# Side-chain swaps in a minibinder against a DUF4375 domain-containing protein

The starting design is an 85-residue helical minibinder, and its target is a DUF4375 domain-containing protein.

Target sequence: MKVKIKQEELQSFELSWLCIRPMLHAVRGKDLSIKSEMYNQLNEGQKGIFLFYSYHNHADTLAAFYWFSAYNINELRSWNGIKNGVLYFGDGRMADLLDDIKLFIEKRNKSERPISPGDLELDPALFDEVSRLYDSYNECSKHTIIRMNEWILTNQPDFIEDFI

Starting binder sequence: MTFLEKMKLGAEALTKYLKKHPDNEPAKKALSEALETFSLVEKGEKNFPMSGKSMGWFQHAVFEENNLTPEEFLKKMKGVFEKLI

Modelled complex:
């Protein structure tokens, strides 16, 4: 399964998103088994990009980053897949940050309450620590996207069926 | 519980939460997004947009307004977010 894009989009920062968006769109709102069926049809590069954007797109504010990281770690159990995906593109720095985020969330899991975005409003030390992680994540994720775009440029037949 | 029943529980919890916290803008947005999900399902749509922040406030309201432990929440609401991502 591959995409059609415009020739000028090869130079876009959005290149990796454009190459995976149809696959993510096709399975949004569907059962986990259907999502897994799509994922299993993808090549290794597509799998890495698929998992990254499935997480990245829902981590777009500080509070969302905090809660959605916890959701991916605690309930979806997808964190190792995301980490292995970024490592596929040689992004060891993002892989290390994902480990740091996991350790932080596992420390928070010892609480008697589920992790909530409201926690950030009630606990200044928590707010500061999550903010530091999110600042690091925003910097690292730009690099991850650049690495994925570079991979697509050097492996175009794996992602691009034709140009529009 | 069906996906729609879980979404109704969440929308009801957010409504109750907002009566107690009428100025909580993130919870208002989460309620708006949850209600949009009902409309999209009724139209036969398969794409259910809800932000990670709104999913978090949805969970928060369900937990707070039903006096649930984390274990009770997981059992009651299992799978609800899988269809929102």
């Amino acid at each position: 399964m591959k995409v059609k894009i415009k020739q000028e989009e090869l130079q876009s920062f959005e290149l990796s998103w454009l190459c995976i968006r149809p696959m993510l769109h096709a399975v949004r709102g569907k059962d986990l088994s259907i999502k897994s069926e799509m994922y299993n049809q993808l090549n290794e590069g597509q799998k890495g990009i698929f998992l990254f954007y499935s997480y990245h797109n829902h981590a777009d504010t500080l509070a969302a980053f905090y809660w959605f990281s916890a959701y991916n770690i605690n309930e979806l159990r997808s964190w190792n897949g995301i980490k292995n995906g970024v490592l596929y593109f040689g992004d060891g720095r993002m892989a290390d940050l994902l480990d740091d985020i996991k350790l932080f969330i596992e420390k928070r899991n010892k609480s008697e309450r589920p992790i909530s975005p409201g926690d950030l409003e009630l606990d200044p030390a928590l707010f500061d620590e999550v903010s530091r992680l999110y600042d690091s994540y925003n910097e690292c994720s730009k690099h991850t996207i650049i690495r994925m775009n570079e991979w697509i440029l050097t492996n175009q037949p794996d992602f691009i069926e034709d140009f529009i | 519980m069906t996906f729609l029943e879980k979404m109704k529980l969440g929308a009801e919890a957010l409504t109750k939460y907002l009566k107690k916290h009428p100025d909580n803008e993130p919870a208002k947005k989460a309620l708006s997004e949850a209600l949009e999900t009902f409309s999209l399902v009724e139209k036969g749509e398969k794409n259910f947009p809800m932000s990670g922040k709104s999913m978090g406030w949805f969970q928060h309201a369900v937990f707070e307004e039903n006096n649930l432990t984390p274990e009770e929440f997981l059992k009651k609401m299992k799978g609800v977010f899988e269809k929102l991502i």

All structures here are computed, and every effect on binding is a prediction that no experiment has checked.

The binder rests on the target mainly through helix 3 and its C-terminal end. In helix 3, K53 lies against target A63 and A64, M55 against target H58, W67 and F68, and W57 against target P117 and G118. Farther along, binder Q59, H60, F63 and E64 meet the target stretch from R113 to S116. Near the C-terminus, F81 covers target W67 and Y71, while E82, K83 and I85 reach the region around target D31 and K35. The binder loop ahead of helix 3 touches target R28 and G29.

Each variant is built on the best design so far and compared with it.

## M50F

The M50F swap is expected to hurt. M50 sits in the loop before helix 3 and only grazes target R28 and H58. With phenylalanine there, the binder has no reliable modeled placement. A rigid ring may fit this spot less easily than a flexible methionine, though such faint contacts explain little. M50 stays.

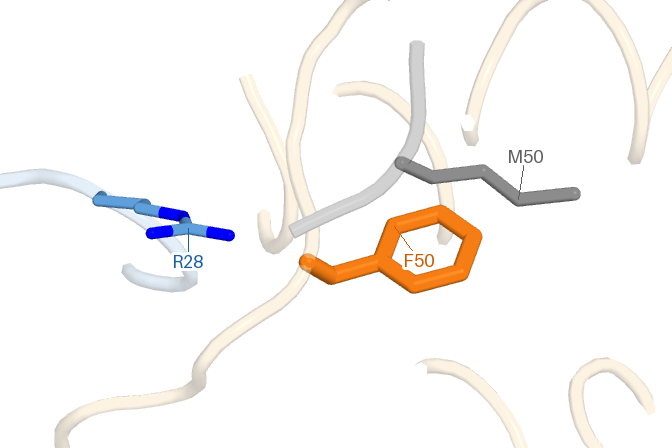
M50F beside target R28, with the old side chain in gray, the new one in orange and the target in blue. Throughout, dashed lines are the polar contacts of just the one model drawn; a bond that most other predictions lack is treated as absent in the text.

## E64L

E64L is expected to hurt badly. In helix 3, E64 forms a salt bridge with target R113, and the leucine variant cannot be positioned with confidence. Leucine has no charge to offer the arginine, so losing that pairing is a plausible cause. The glutamate is kept.

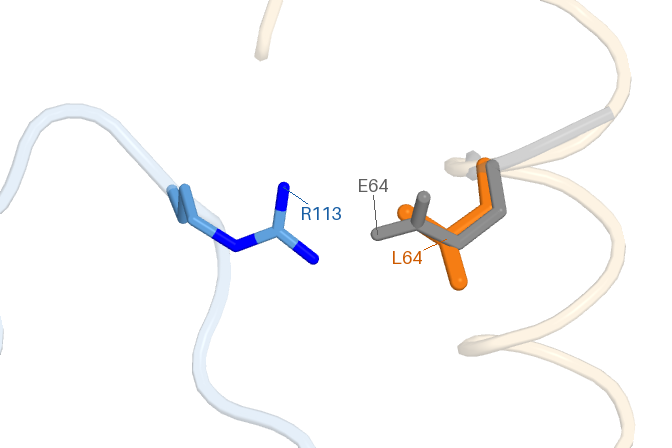
E64L and target R113, with the variant overlaid on the earlier design's pose.

## G52A/E64M/E82Q

Together, G52A/E64M/E82Q are expected to hurt a great deal. Beforehand, G52 in helix 3 brushes target H58, A64 and W67, and E64 pairs with target R113. E82, in helix 5, rests on target L32 and hydrogen-bonds through its backbone to target K35.

The variant's placement is too uncertain to give new contacts. Methionine removes the charge at position 64 just as leucine does, and alanine may crowd the space around G52, but the shares cannot be separated. None of these swaps is kept.

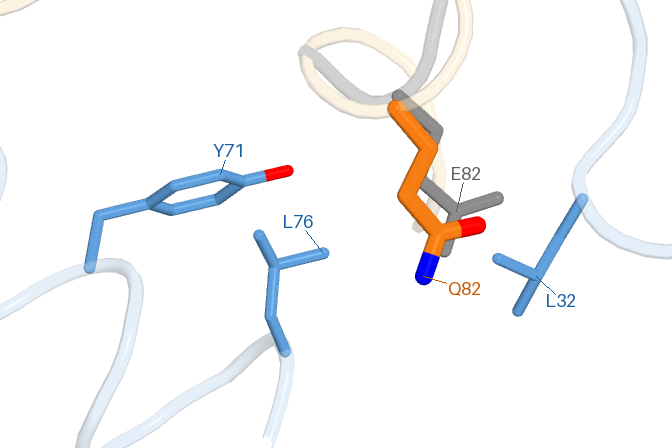
E82Q near target L32, Y71 and L76, with the variant superimposed on the earlier design's pose.

## F63M

On the starting design, F63M is expected to hurt severely. The F63 ring, in helix 3, lies against target R113 and P114, and the methionine variant finds no dependable pose. Flat rings pack well on arginine and proline, and this version of the binder may rely on that support. The starting design remains the best so far.

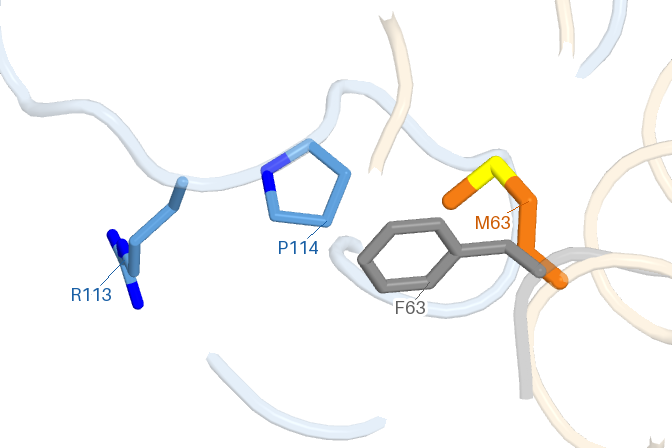
F63M next to target R113 and P114.

## K83Y

Swapping in tyrosine with K83Y is expected to hurt considerably. K83, in helix 5, touches target G29 and forms a salt bridge with target D31. After the swap, it is unclear how the binder sits. A bulky, neutral ring probably suits this acidic spot on the target loop less than a flexible, positive lysine does, and K83 stays.

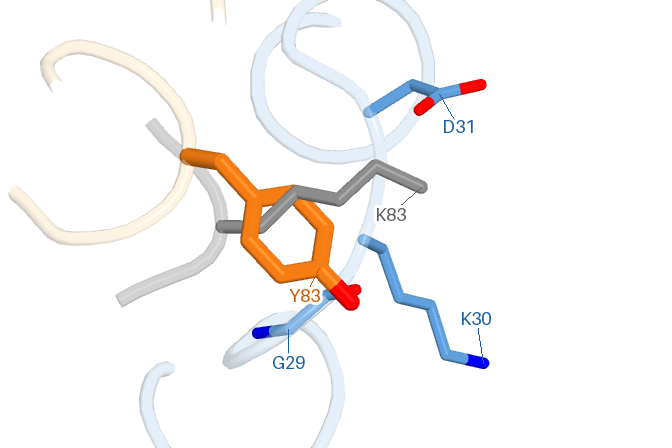
K83Y by target G29, K30 and D31, with the variant placed on the earlier design's pose.

## F81Y

F81Y is expected to hurt. In helix 5, F81 nestles against the rings of target W67 and Y71, whereas the tyrosine variant has no trustworthy placement. The swap adds only a hydroxyl, which suggests that the site lacks either room for it or a hydrogen-bond partner. Phenylalanine is retained.

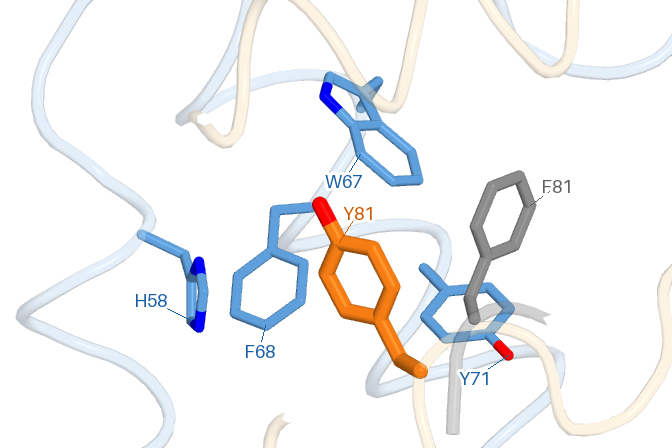
F81Y among target H58, W67, F68 and Y71.

## K53E

The charge reversal K53E is expected to help greatly. Near the start of helix 3, K53 lies against target A63 and A64. E53 preserves that packing and adds a hydrogen bond to target T61, while binder F63 loses contact with target R113.

Both side chains have a carbon stem that can rest on alanines, but glutamate ends in a good acceptor for a threonine hydroxyl. The new bond is a likely source of the gain, and the change in charge may also contribute. K53E is carried forward in the best design so far.

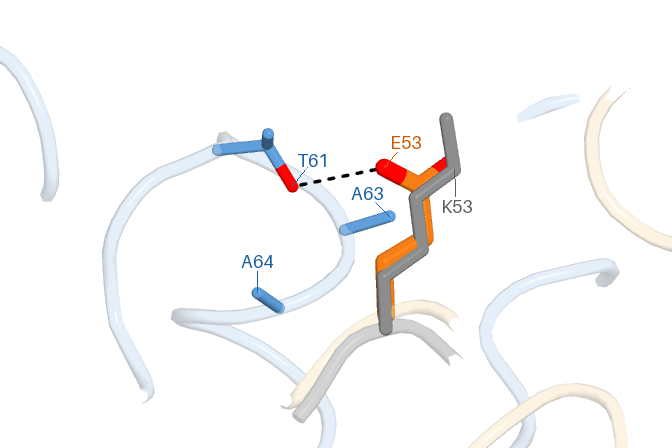
K53E with target T61, A63 and A64.

## M55Q

M55Q is expected to hurt sharply. In the best design so far, M55 of helix 3 presses against target W67 and F68, but Q55 reaches only W67. The side chains are similar in length, so the trouble is probably chemical. Methionine's thioether sits comfortably on aromatic rings, while an amide is costly to bury without polar partners. The swap is dropped.

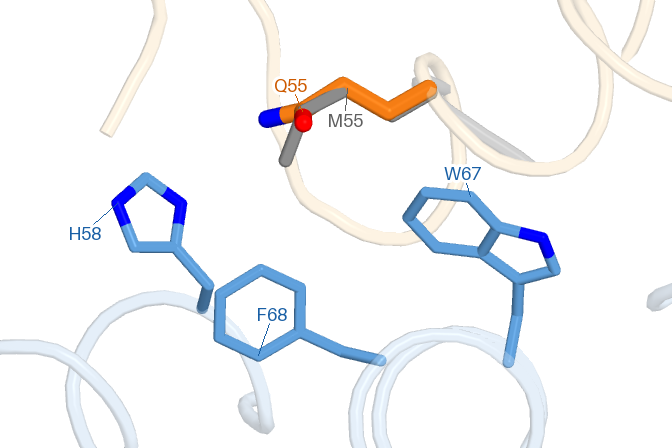
M55Q facing target H58, W67 and F68.

## F63I/L74D/F81W

The F63I/L74D/F81W variant is expected to hurt binding substantially. I63 still touches target P114, as F63 does, and W81 keeps the packing of F81 on target W67 and Y71. The clearest change is in helix 4, where L74 rests against target E75 and D74 instead puts a negative charge beside it. Binder E82 also comes close to target D31, again acid against acid.

Charge repulsion is a reasonable explanation, although the branched isoleucine or the larger tryptophan could add to the cost. All three swaps are set aside.

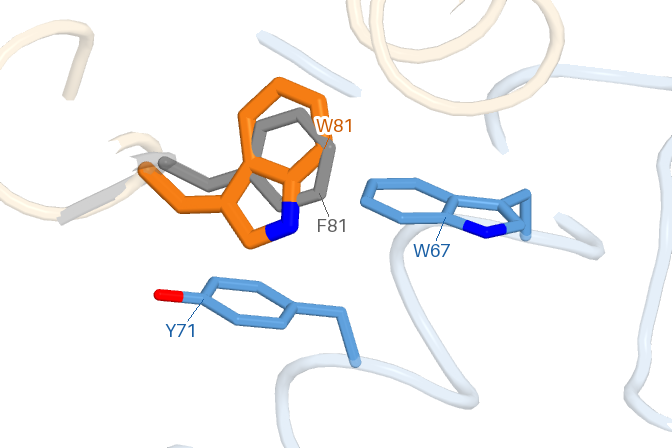
F81W against target W67 and Y71.

## K46T

K46T is expected to help. K46, in the loop before helix 3, has no lasting contact with the target. T46 hydrogen-bonds to the backbone of target R28 and tucks against R28 and G29. A short side chain with a hydroxyl seems able to settle on this target loop, where a long lysine would carry positive charge toward an arginine. K46T joins K53E in the best design so far.

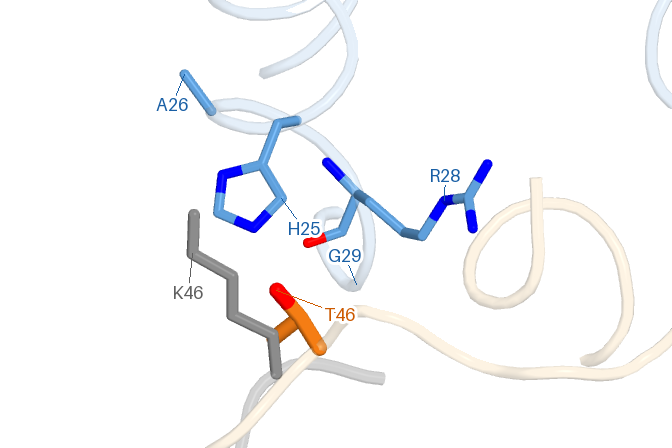
K46T alongside target H25, A26, R28 and G29.

## P49Y/F63M/P70L

As a set, P49Y/F63M/P70L is expected to help. The loop residue P49 makes no consistent target contact, but Y49 lies on target H58 and hydrogen-bonds to the backbone of target N57. Its binder neighbors engage too: F48 packs against target R28, the M50 backbone bonds to target H58, and S51 bonds to target D60.

Around target P114 the roles switch. M63 only skims the proline that F63 rests on, while L70 in helix 4 makes firm contact where P70 hardly reaches. Some contacts disappear, namely the hydrogen bonds from binder T46 and Q59 to the backbones of target R28 and I115, and the packing of binder W57 on target E121.

The better-engaged loop may drive the gain, but no swap is isolated here. F63M alone is expected to hurt the starting design severely, so L70 or the other accumulated swaps may compensate for the missing ring. All three are carried forward.

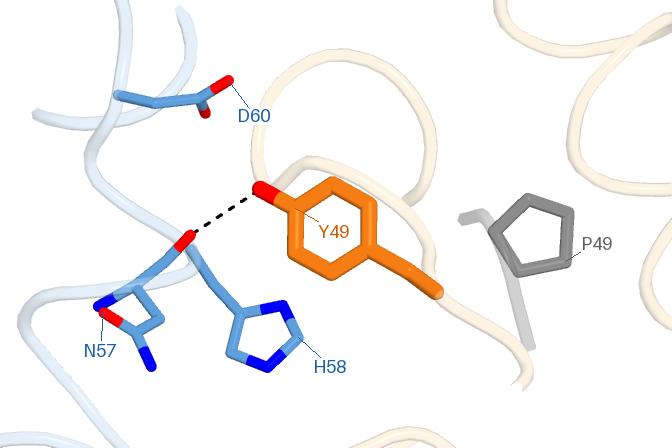
P49Y near target N57, H58 and D60.

## E82W

E82W is expected to make little difference. E82 now lies against target L32 and L76, with its backbone bonded to target K35. W82 keeps all of this and adds packing on K35, but binder I85 loses its backbone hydrogen bond to that lysine. The gain and loss may offset each other, and E82 stays.

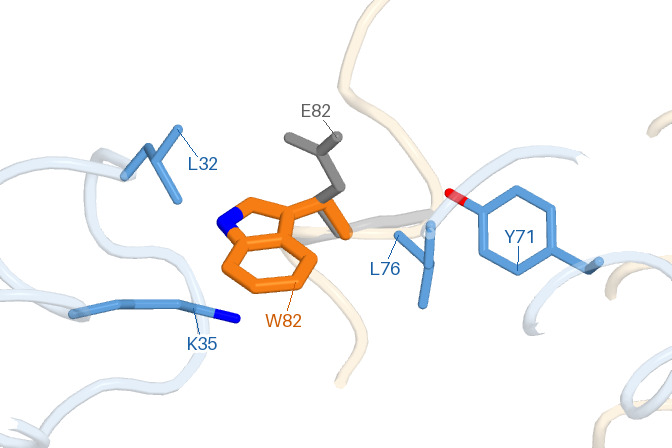
E82W amid target L32, K35, Y71 and L76.

## W57Y

Predicted binding is about unchanged with W57Y. In helix 3, W57 spans target P117 and G118, while the smaller Y57 covers only P117. Binder H60 also loses its hydrogen bond to target S116. An aromatic face on the proline may be what matters most, though the contacts do not show why the losses cost so little. The best design so far keeps W57.

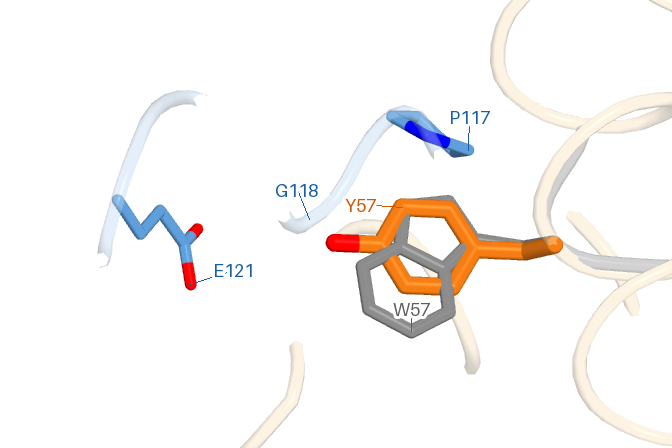
W57Y beside target P117, G118 and E121.

## E82Y

E82Y is expected neither to help nor to hurt appreciably. Like E82, Y82 touches target L32 and bonds through its backbone to target K35. It gives up packing on target L76 and gains a backbone hydrogen bond to target Y71. Glutamate, tryptophan and tyrosine fare alike here, perhaps because all preserve the L32 contact and the K35 bond. The swap is not adopted.

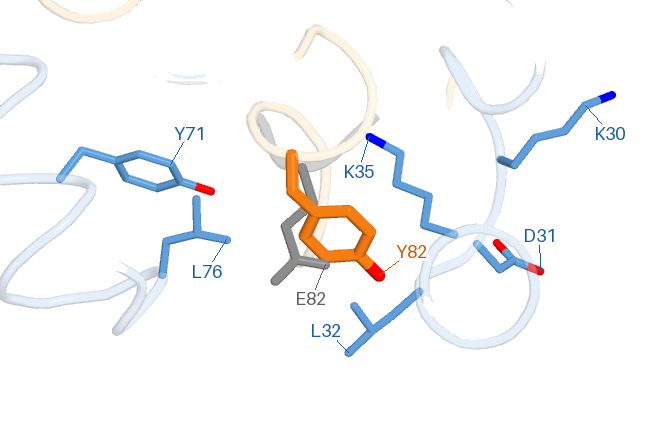
E82Y with target K30, D31, L32, K35, Y71 and L76.

## G52E/M55I/I85P

Combining G52E/M55I/I85P is expected to hurt heavily. In the best design so far, G52 makes a backbone-to-backbone hydrogen bond with target H58, and M55 fits against target H58, W67 and F68. The terminal I85 touches target S54 and F68 and bonds through its backbone to target K35.

No convincing pose emerges for the variant, so any of the swaps could be responsible. Glutamate may block the close approach that glycine allows, isoleucine branches where methionine is slender, and proline shortens and stiffens the terminal residue. None is retained.

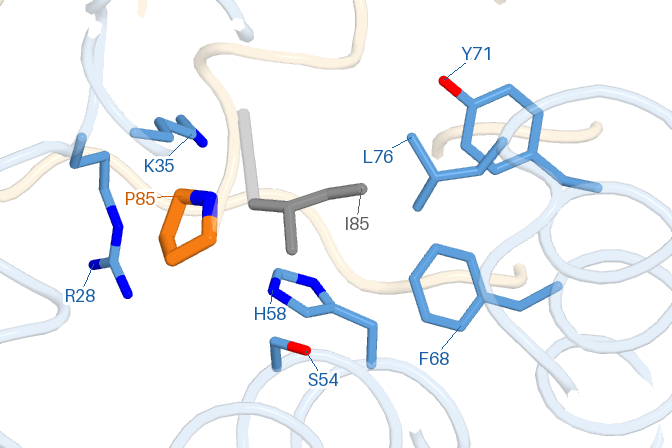
I85P with nearby target residues including K35, S54, H58 and F68, the variant overlaid on the earlier design's pose.

## G52L/W57V/Q59M

G52L/W57V/Q59M, all in helix 3, is expected to hurt by a wide margin. Before the swaps, G52 bonds to the backbone of target H58, W57 covers target P117 and G118, and Q59 leans on target W67. Afterward, the binder's position is unresolved. Leucine may wedge the backbones apart, and valine offers the proline no aromatic face, but neither effect can be separated from that of Q59M. The best design so far is unchanged.

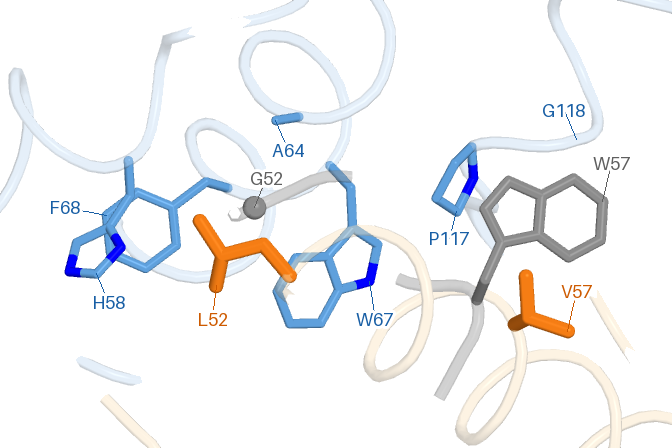
G52L and W57V with target H58, A64, W67, F68, P117 and G118.

## K46T/P49Y/K53E/F63M/P70L

The best design overall carries K46T/P49Y/K53E/F63M/P70L. It ranks far above the start in predicted binding, and its interface is modeled with confidence.

Final binder sequence: MTFLEKMKLGAEALTKYLKKHPDNEPAKKALSEALETFSLVEKGETNFYMSGESMGWFQHAVMEENNLTLEEFLKKMKGVFEKLI

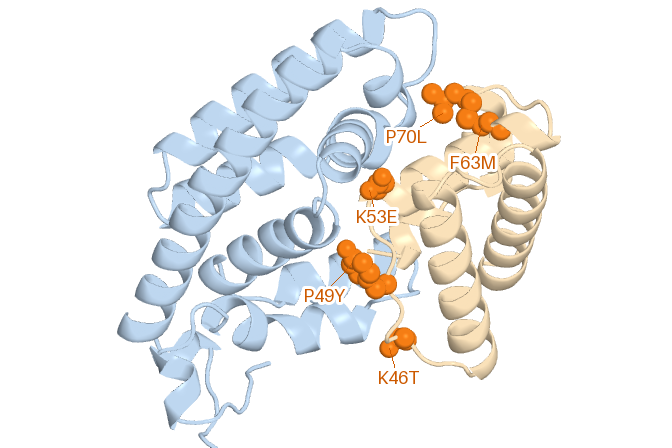
The whole final complex, with the target in pale blue, the binder in pale orange and the side chains that differ from the start as orange spheres.

## What this target wants from a binder

The predictions favor nonpolar side chains on the target's aromatic patch of H58, W67, F68 and Y71. Binder M55, F81 and I85 supply them, and single swaps support methionine over glutamine at 55 and phenylalanine over tyrosine at 81.

Beside that patch, they favor hydrogen bonds to the target stretch from N57 to T61. Glutamate at binder position 53 gives the clearest gain, and Y49, S51 and the backbones of M50 and G52 complete the modeled network. Threonine is preferred to lysine at 46, although its own hydrogen bond does not persist in the final design.

Toward the edges, the favored binder has lysine at 83 for target D31, an aromatic ring at 57 for target P117, and a nonpolar side chain from 63 or 70 on target P114. Glutamate at 64 matters in the starting design, though its salt bridge to target R113 is not among the final contacts. Position 82 accepts glutamate, tryptophan or tyrosine about equally.

The predictions argue against adding polar groups at 55 or 81 and against trading the charges at 64 or 83 for hydrophobic side chains. An acid at 74 beside target E75, or anything larger than glycine at 52, also looks unfavorable, though that evidence comes only from combined swaps.